Target, a DUF6894 domain-containing protein from an unclassified Mesorhizobium (possibly one domain of it): MPRYFFDTIEDSQIVRDDLGIDMSQLEMRAEAKRVLPSIAVEHPLALDRNEFVVRVRDENGCYVYEVSLILVARLLMA

Starting design, a 71-residue minibinder: NRYKYDGPGAFEFQNSAQRFFKKNGFNFSDFSEDLQDRILSARDRIYEEHGYLPVEAIHEYLSEVLKEVRQ

Modelled complex:
Amino acid sequence: MPRYFFDTIEDSQIVRDDLGIDMSQLEMRAEAKRVLPSIAVEHPLALDRNEFVVRVRDENGCYVYEVSLILVARLLMA
Amino acid sequence: NRYKYDGPGAFEFQNSAQRFFKKNGFNFSDFSEDLQDRILSARDRIYEEHGYLPVEAIHEYLSEVLKEVRQ
Repeated sequence: MPRYFFDTIEDSQIVRDDLGIDMSQLEMRAEAKRVLPSIAVEHPLALDRNEFVVRVRDENGCYVYEVSLILVARLLMA
Repeated sequence: NRYKYDGPGAFEFQNSAQRFFKKNGFNFSDFSEDLQDRILSARDRIYEEHGYLPVEAIHEYLSEVLKEVRQ
């Protein structure tokens, strides 16, 4: 069973995944997509443009998948 | 290989715990294996109670654990 490690990048802050989870490649792609909206909802929007990235490593330390979410939010004044 | 995918949100919860403790001055991987297992097993209870993983429920639980580890 493959094991994947999901490093998350929230603007400039990196959280390296030292634990990993055993899952199939299809499950890995689904989980990588699932986590980004959760991170974005929790993120304080200090800037108008915010970038969230999940970068997935395999057991050999090789990057095998990446998903990015760009959130642009601004106050509209009349 | 202690942590196996057991359903949607398995990594979402693990990631939330890792990020929460890092923001509070702890590396989750430095906790004992028993503590890590206890924390991560809470995903099933929270998911069973709510049908999903509300950010507020996750943070409420992790905050209780944080008080414990700061002692």

The site on the target combines nonpolar residues from strands (F6, V15), a helix (V35, I39, V41) and a loop (L19, I21) with many acidic ones, including E10, D17, D18, E31 and E42. The starting binder meets it mainly through helix 1, along with its N-terminal loop, F28 and part of helix 3. All structures and binding effects described here are computed predictions, not measurements. Each variant is compared with the reference, the best design so far.

Problem: Is N1E with Q14H a predicted upgrade over the starting design for binding?

Solution: No, it is a sideways move. Binder N1, at the tip of the N-terminal loop, only grazes the target, and E1 makes no lasting contact. In helix 1, H14 keeps the packing on target L19 and trades contact with target I21 for a hydrogen bond to D17. Binder K4, F11 and F28 lose some packing, so gains and losses may cancel. The starting design remains the reference.

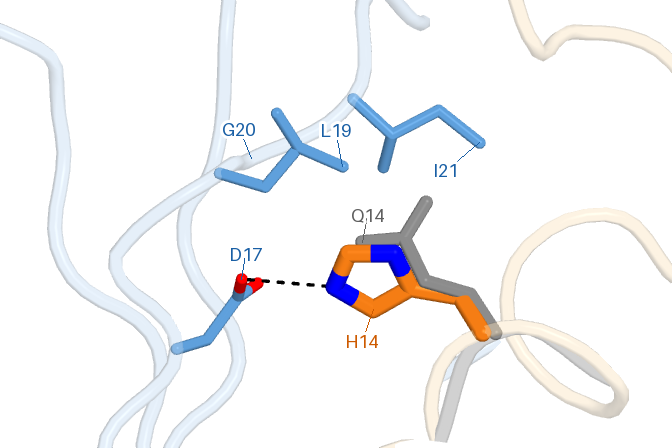
Q14H near target D17, L19 and I21, with the old side chain gray, the new one orange and target residues blue. Only one of the repeated predictions is pictured each time, with dashes for its possible hydrogen bonds; the text counts only contacts that most of the models share.

Problem: Is the N15E variant predicted to improve on the reference?

Solution: No, it is a step backward. Binder N15, in helix 1, hydrogen-bonds to target T8 and rests against target V35. With glutamate there, the binder cannot be placed reliably, so its new contacts are unknown. A negative charge plausibly fits poorly on a nonpolar patch surrounded by acids.

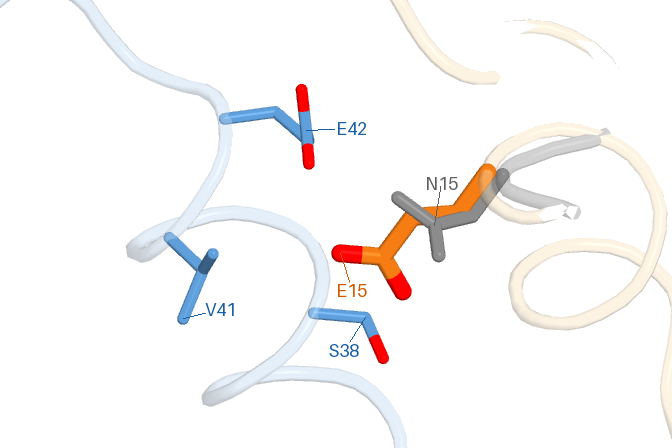
N15E, with the old binder laid onto the new pose and target S38, V41 and E42 shown.

Problem: True or false: F11L would boost the binder's predicted affinity.

Solution: True, predicted affinity goes up. Binder F11, in helix 1, lies against target F6, T8, I21, E31 and V35, and its backbone hydrogen-bonds to E31. Leucine retains just the packing on F6, E31 and V35. Elsewhere, binder Q18 gains a hydrogen bond to the backbone of target D18, while binder Y5 and H59 lose theirs to target E31 and E42. The smaller side chain may let the helix settle more comfortably. F11L is carried forward.

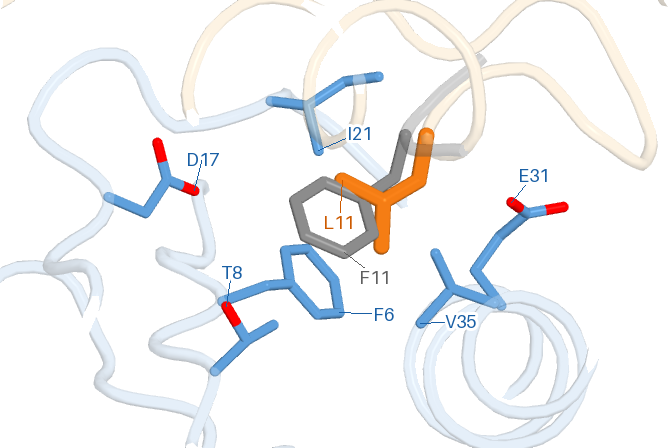
F11L among target F6, T8, I21, E31 and V35.

Problem: Would R19M be expected to mature affinity?

Solution: No, it severely erodes predicted affinity. Binder R19, in helix 1, forms salt bridges with target E10 and E42 while lying across target V15 and I39. Methionine offers a long nonpolar chain without the charge, and the variant has no dependable modelled position on the target. Losing the salt bridges is a likely cause.

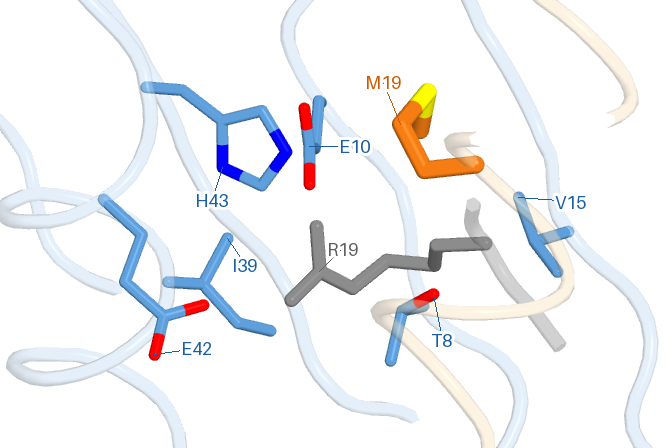
R19M with target E10, V15, I39 and E42.

Problem: What does K23M do to modelled binding?

Solution: It weakens it in the model. Binder K23, further along helix 1, forms a salt bridge with target E10. Methionine leans on target Q13 instead, and binder N15 loses contact with target V35. The new packing apparently cannot repay the lost charge pair.

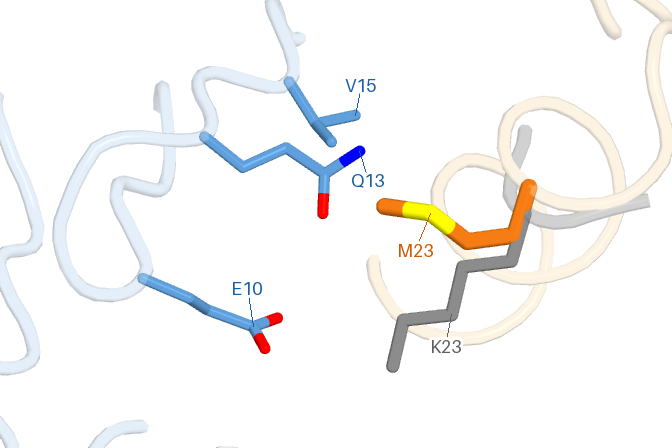
K23M beside target E10, Q13 and V15.

Problem: Is R19T a predicted upgrade over the reference?

Solution: No, it is a downgrade. Short, neutral threonine keeps neither the salt bridges nor the packing of binder R19. Binder R2 picks up salt bridges with target D22 and E59, but binder Q14 and Q18 lose hydrogen bonds to the target loop. Together with R19M, this suggests that the position benefits from a positive charge on a long side chain.

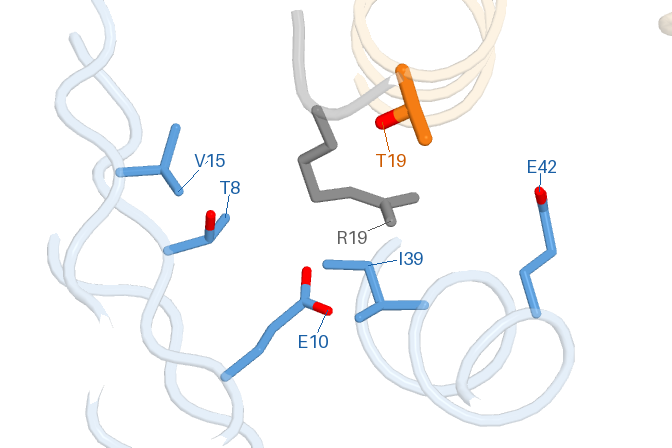
R19T with target E10, V15, I39 and E42.

Problem: Is the K4L variant predicted to be an improvement?

Solution: No, it is roughly equal. Binder K4, in the N-terminal loop, has no stable partner on the target. Leucine reaches target D22, and binder Q18 adds packing against target D17. A nonpolar group touching an aspartate at the edge of the site probably earns little. The reference still carries only F11L.

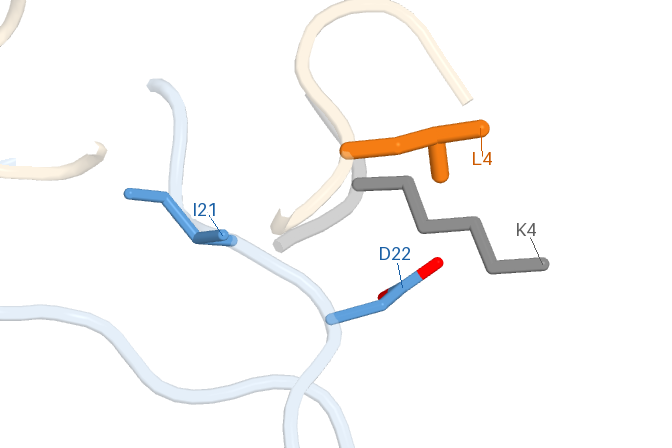
K4L near target I21 and D22.

Problem: True or false: Y5Q would raise computed affinity.

Solution: False; computed affinity stays level. In the reference, binder loop residue Y5 only brushes target I21, M23 and E31, and glutamine brushes I21 alone, so there seems little to lose. Binder Q14 gains a hydrogen bond to target D17 and binder L40 meets target L19, while binder S16 loses its bond to target E42. The replacement is not adopted here.

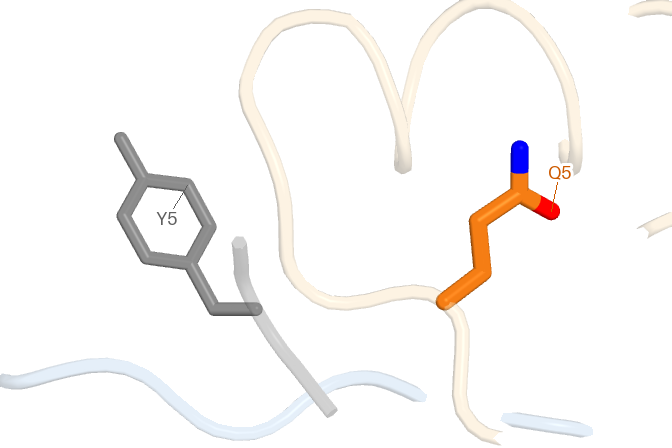
Y5Q, with the old binder laid onto the new pose and no target residue close enough to draw.

Problem: Would P8D count as affinity-maturing in the model?

Solution: No, it erodes modelled affinity. Binder P8, in the loop before helix 1, lightly touches target E31 and R34. Aspartate puts a negative charge close to E31, and binder N15 loses its packing on target V35. Repulsion is the likely explanation, although losing proline's rigidity could also matter.

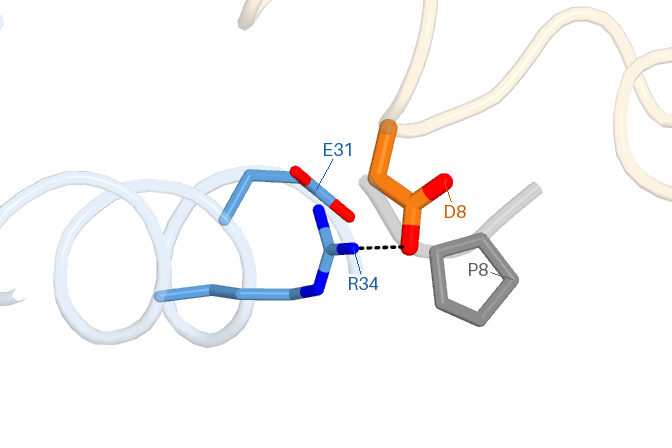
P8D beside target E31 and R34.

Problem: What do Y5Q and N15L together do to predicted binding?

Solution: They are predicted to strengthen it. Binder N15 packs against target V35, whereas L15 lies against target F6 and D17. Binder Q5 again only skims target I21, and binder Q14 again bonds to target D17, while binder L11 and R19 shed some packing. Since Y5Q alone is neutral against the same reference, the gain points to N15L, at least alongside Q5. Leucine probably suits the ring of target F6 better than a polar side chain does. Both replacements join F11L in the reference.

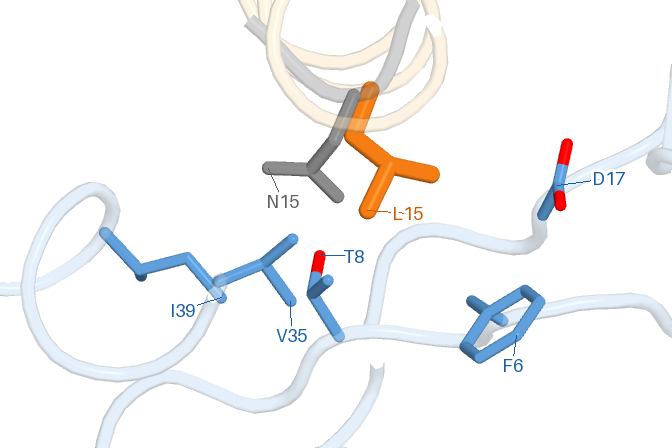
N15L among target F6, T8, D17 and V35.

Problem: Is L11A with K23Q a predicted upgrade over the reference?

Solution: No, it is a large downgrade. Alanine at binder position 11 still touches target F6 but no longer reaches V35, and binder Q23 gives up the salt bridge to target E10. The binder backbone at positions 9 to 11 gains hydrogen bonds to target E31, yet binder E12, Q14 and S16 lose links to target R34, D17 and E42, respectively. Reduced nonpolar bulk and lost charge could both contribute, and this variant cannot separate them.

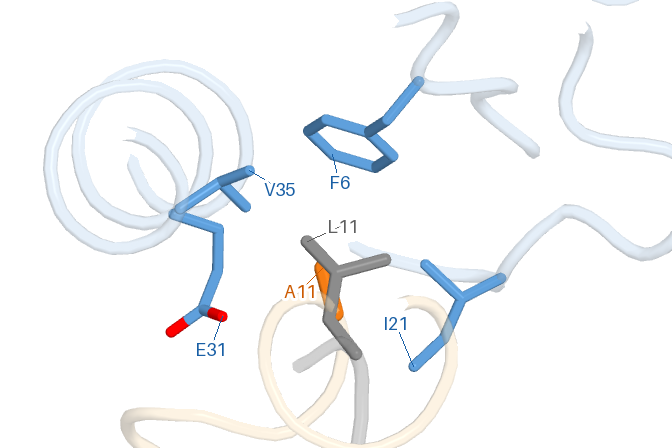
L11A with target F6, I21, E31 and V35.

Problem: Is the E12Q variant predicted to improve on the reference?

Solution: Yes, it is an improvement. Binder E12, in helix 1, forms a salt bridge with target R34 and touches S38. Glutamine forfeits that bridge but packs against target V35 as well as S38. Binder L11, L15 and R19 also gain packing on target E31, V35 and I39, respectively. Removing a negative charge may let the helix sit more snugly on this acidic surface. E12Q is carried forward.

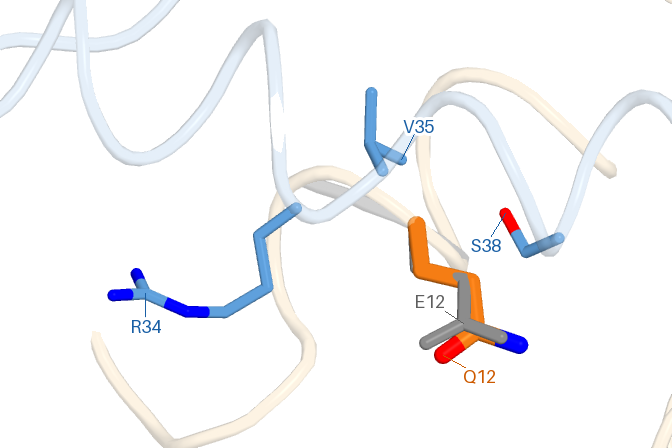
E12Q beside target R34, V35 and S38.

Problem: True or false: S16A would boost predicted affinity.

Solution: False; predicted affinity stays level. Binder S16, in helix 1, hydrogen-bonds to target E42, which alanine hardly reaches, and binder L15 loses contact with target V35. The hydrogen bond may be worth little because water can take its place. The reference keeps serine.

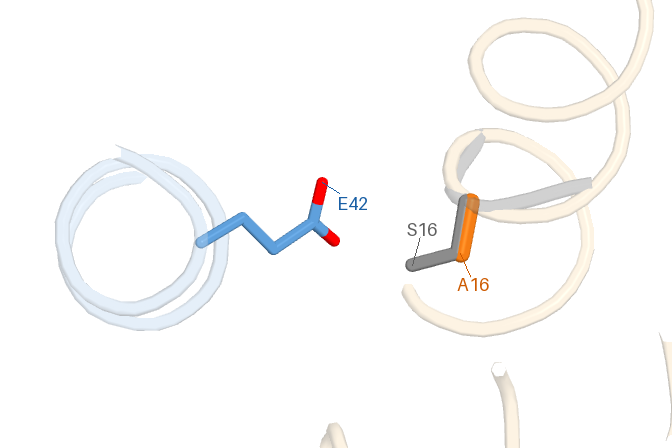
S16A next to target E42.

Problem: Would H50Y be expected to mature affinity?

Solution: No, computed affinity stays flat. Binder position 50 lies in helix 2, where neither histidine nor tyrosine makes sustained contact with the target. Exchanging the rings presumably leaves the interface as it is, and the reference is unchanged.

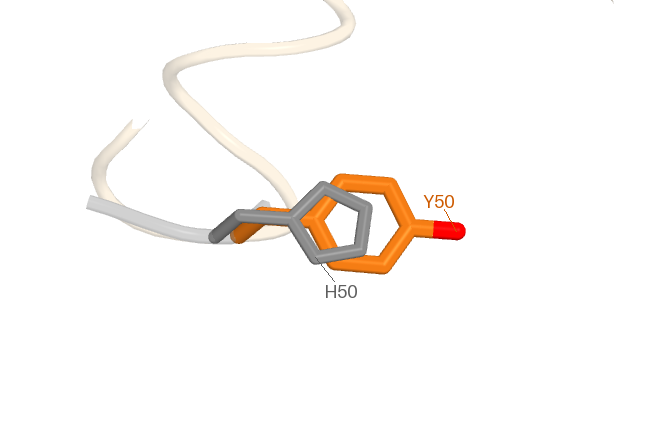
H50Y, with no target residue near enough to draw.

Problem: What do L11K and F28W together do to modelled binding?

Solution: They greatly weaken it in the model. Binder K11 keeps leucine's packing partners and adds target I21, a salt bridge to target D17 and a backbone hydrogen bond to target E31. Binder loop residue F28 rests on target L19, which tryptophan only grazes. Binder Q14 and S29 also lose their hydrogen bonds to the target loop. Burying a charge and loosening the hold on that loop are both plausible costs, but neither replacement can be singled out.

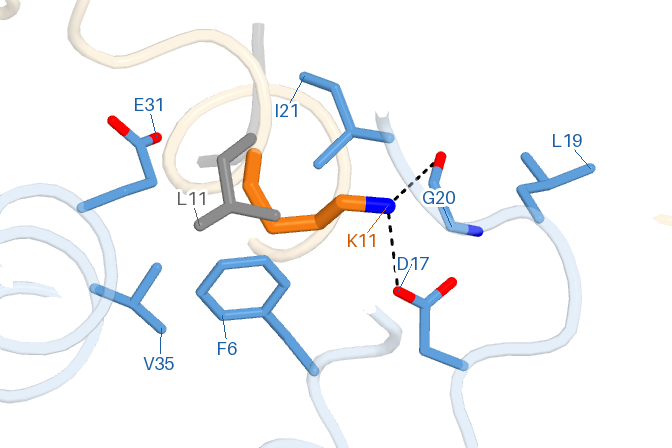
L11K among target F6, D17, I21, E31 and V35.

Problem: Is L11F a predicted upgrade over the present reference?

Solution: No, it is a large downgrade. Restoring phenylalanine at binder position 11 keeps contact with target F6 and E31 but exchanges V35 for I21, and binder Q14 loses its hydrogen bond to target D17. This agrees with the earlier F11L result and suggests that the ring is too bulky or rigid for the best seating of helix 1.

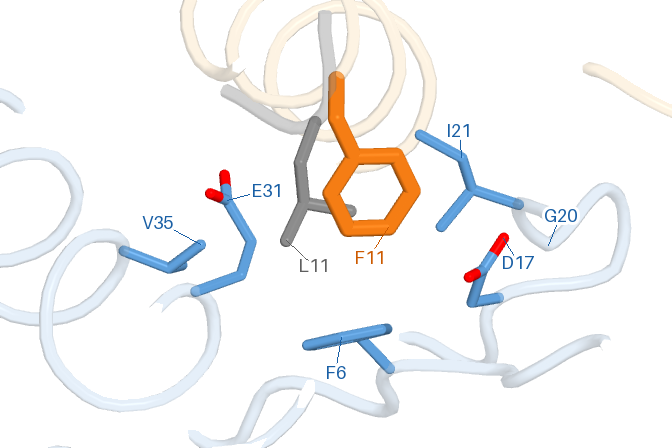
L11F among target F6, D17, I21, E31 and V35.

Problem: Is the L40V variant predicted to be an improvement?

Solution: No, it is a step backward. Binder L40, in helix 2, just reaches target L19, and the shorter valine has no consistent target contact. So small a difference in contacts does not explain the result.

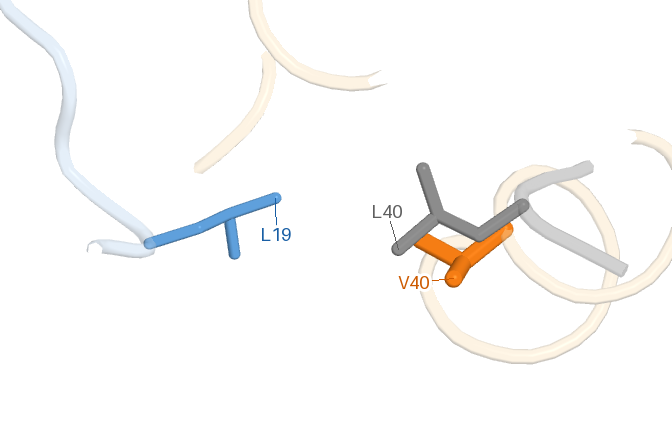
L40V near target L19.

The best design overall carries Y5Q, F11L, E12Q and N15L: NRYKQDGPGALQFQLSAQRFFKKNGFNFSDFSEDLQDRILSARDRIYEEHGYLPVEAIHEYLSEVLKEVRQ

It is predicted to bind far better than the starting design, and its interface is modelled with confidence.

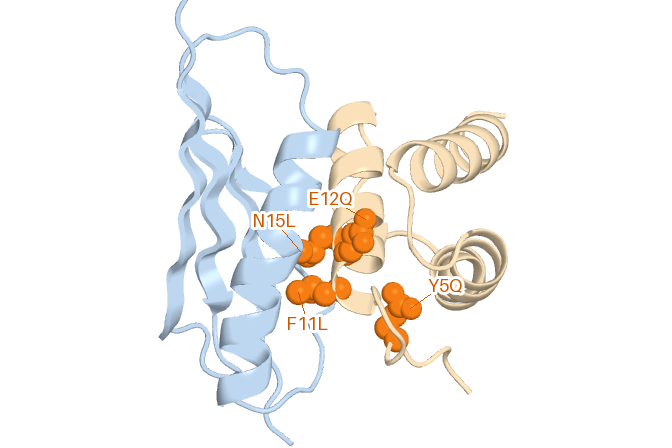
The final complex, with the target pale blue, the binder pale orange and side chains that differ from the start as orange spheres.

The predictions favor a binder whose helix 1 covers target F6 and V35 with medium-sized aliphatic side chains, here leucines at binder positions 11 and 15, with neutral glutamine beside them at 12. Further along, they favor long, positive side chains: binder R19 pairs with target E10 and E42, and binder K23 with target E10. In the best model, binder Q14, Q18 and S29 hydrogen-bond to the target loop from D17 to G20, binder F28 covers target L19, and binder V55 and H59 rest against target E42. Leucine is preferred to valine at binder position 40, while the replacements tried singly at 4, 5, 16 and 50 make little difference.

The predictions disfavor phenylalanine at binder position 11, acidic side chains at 8, 12 and 15, and loss of the positive charge at 19 or 23. Alanine or lysine at 11 and tryptophan at 28 also warrant caution, although each appears only alongside another replacement.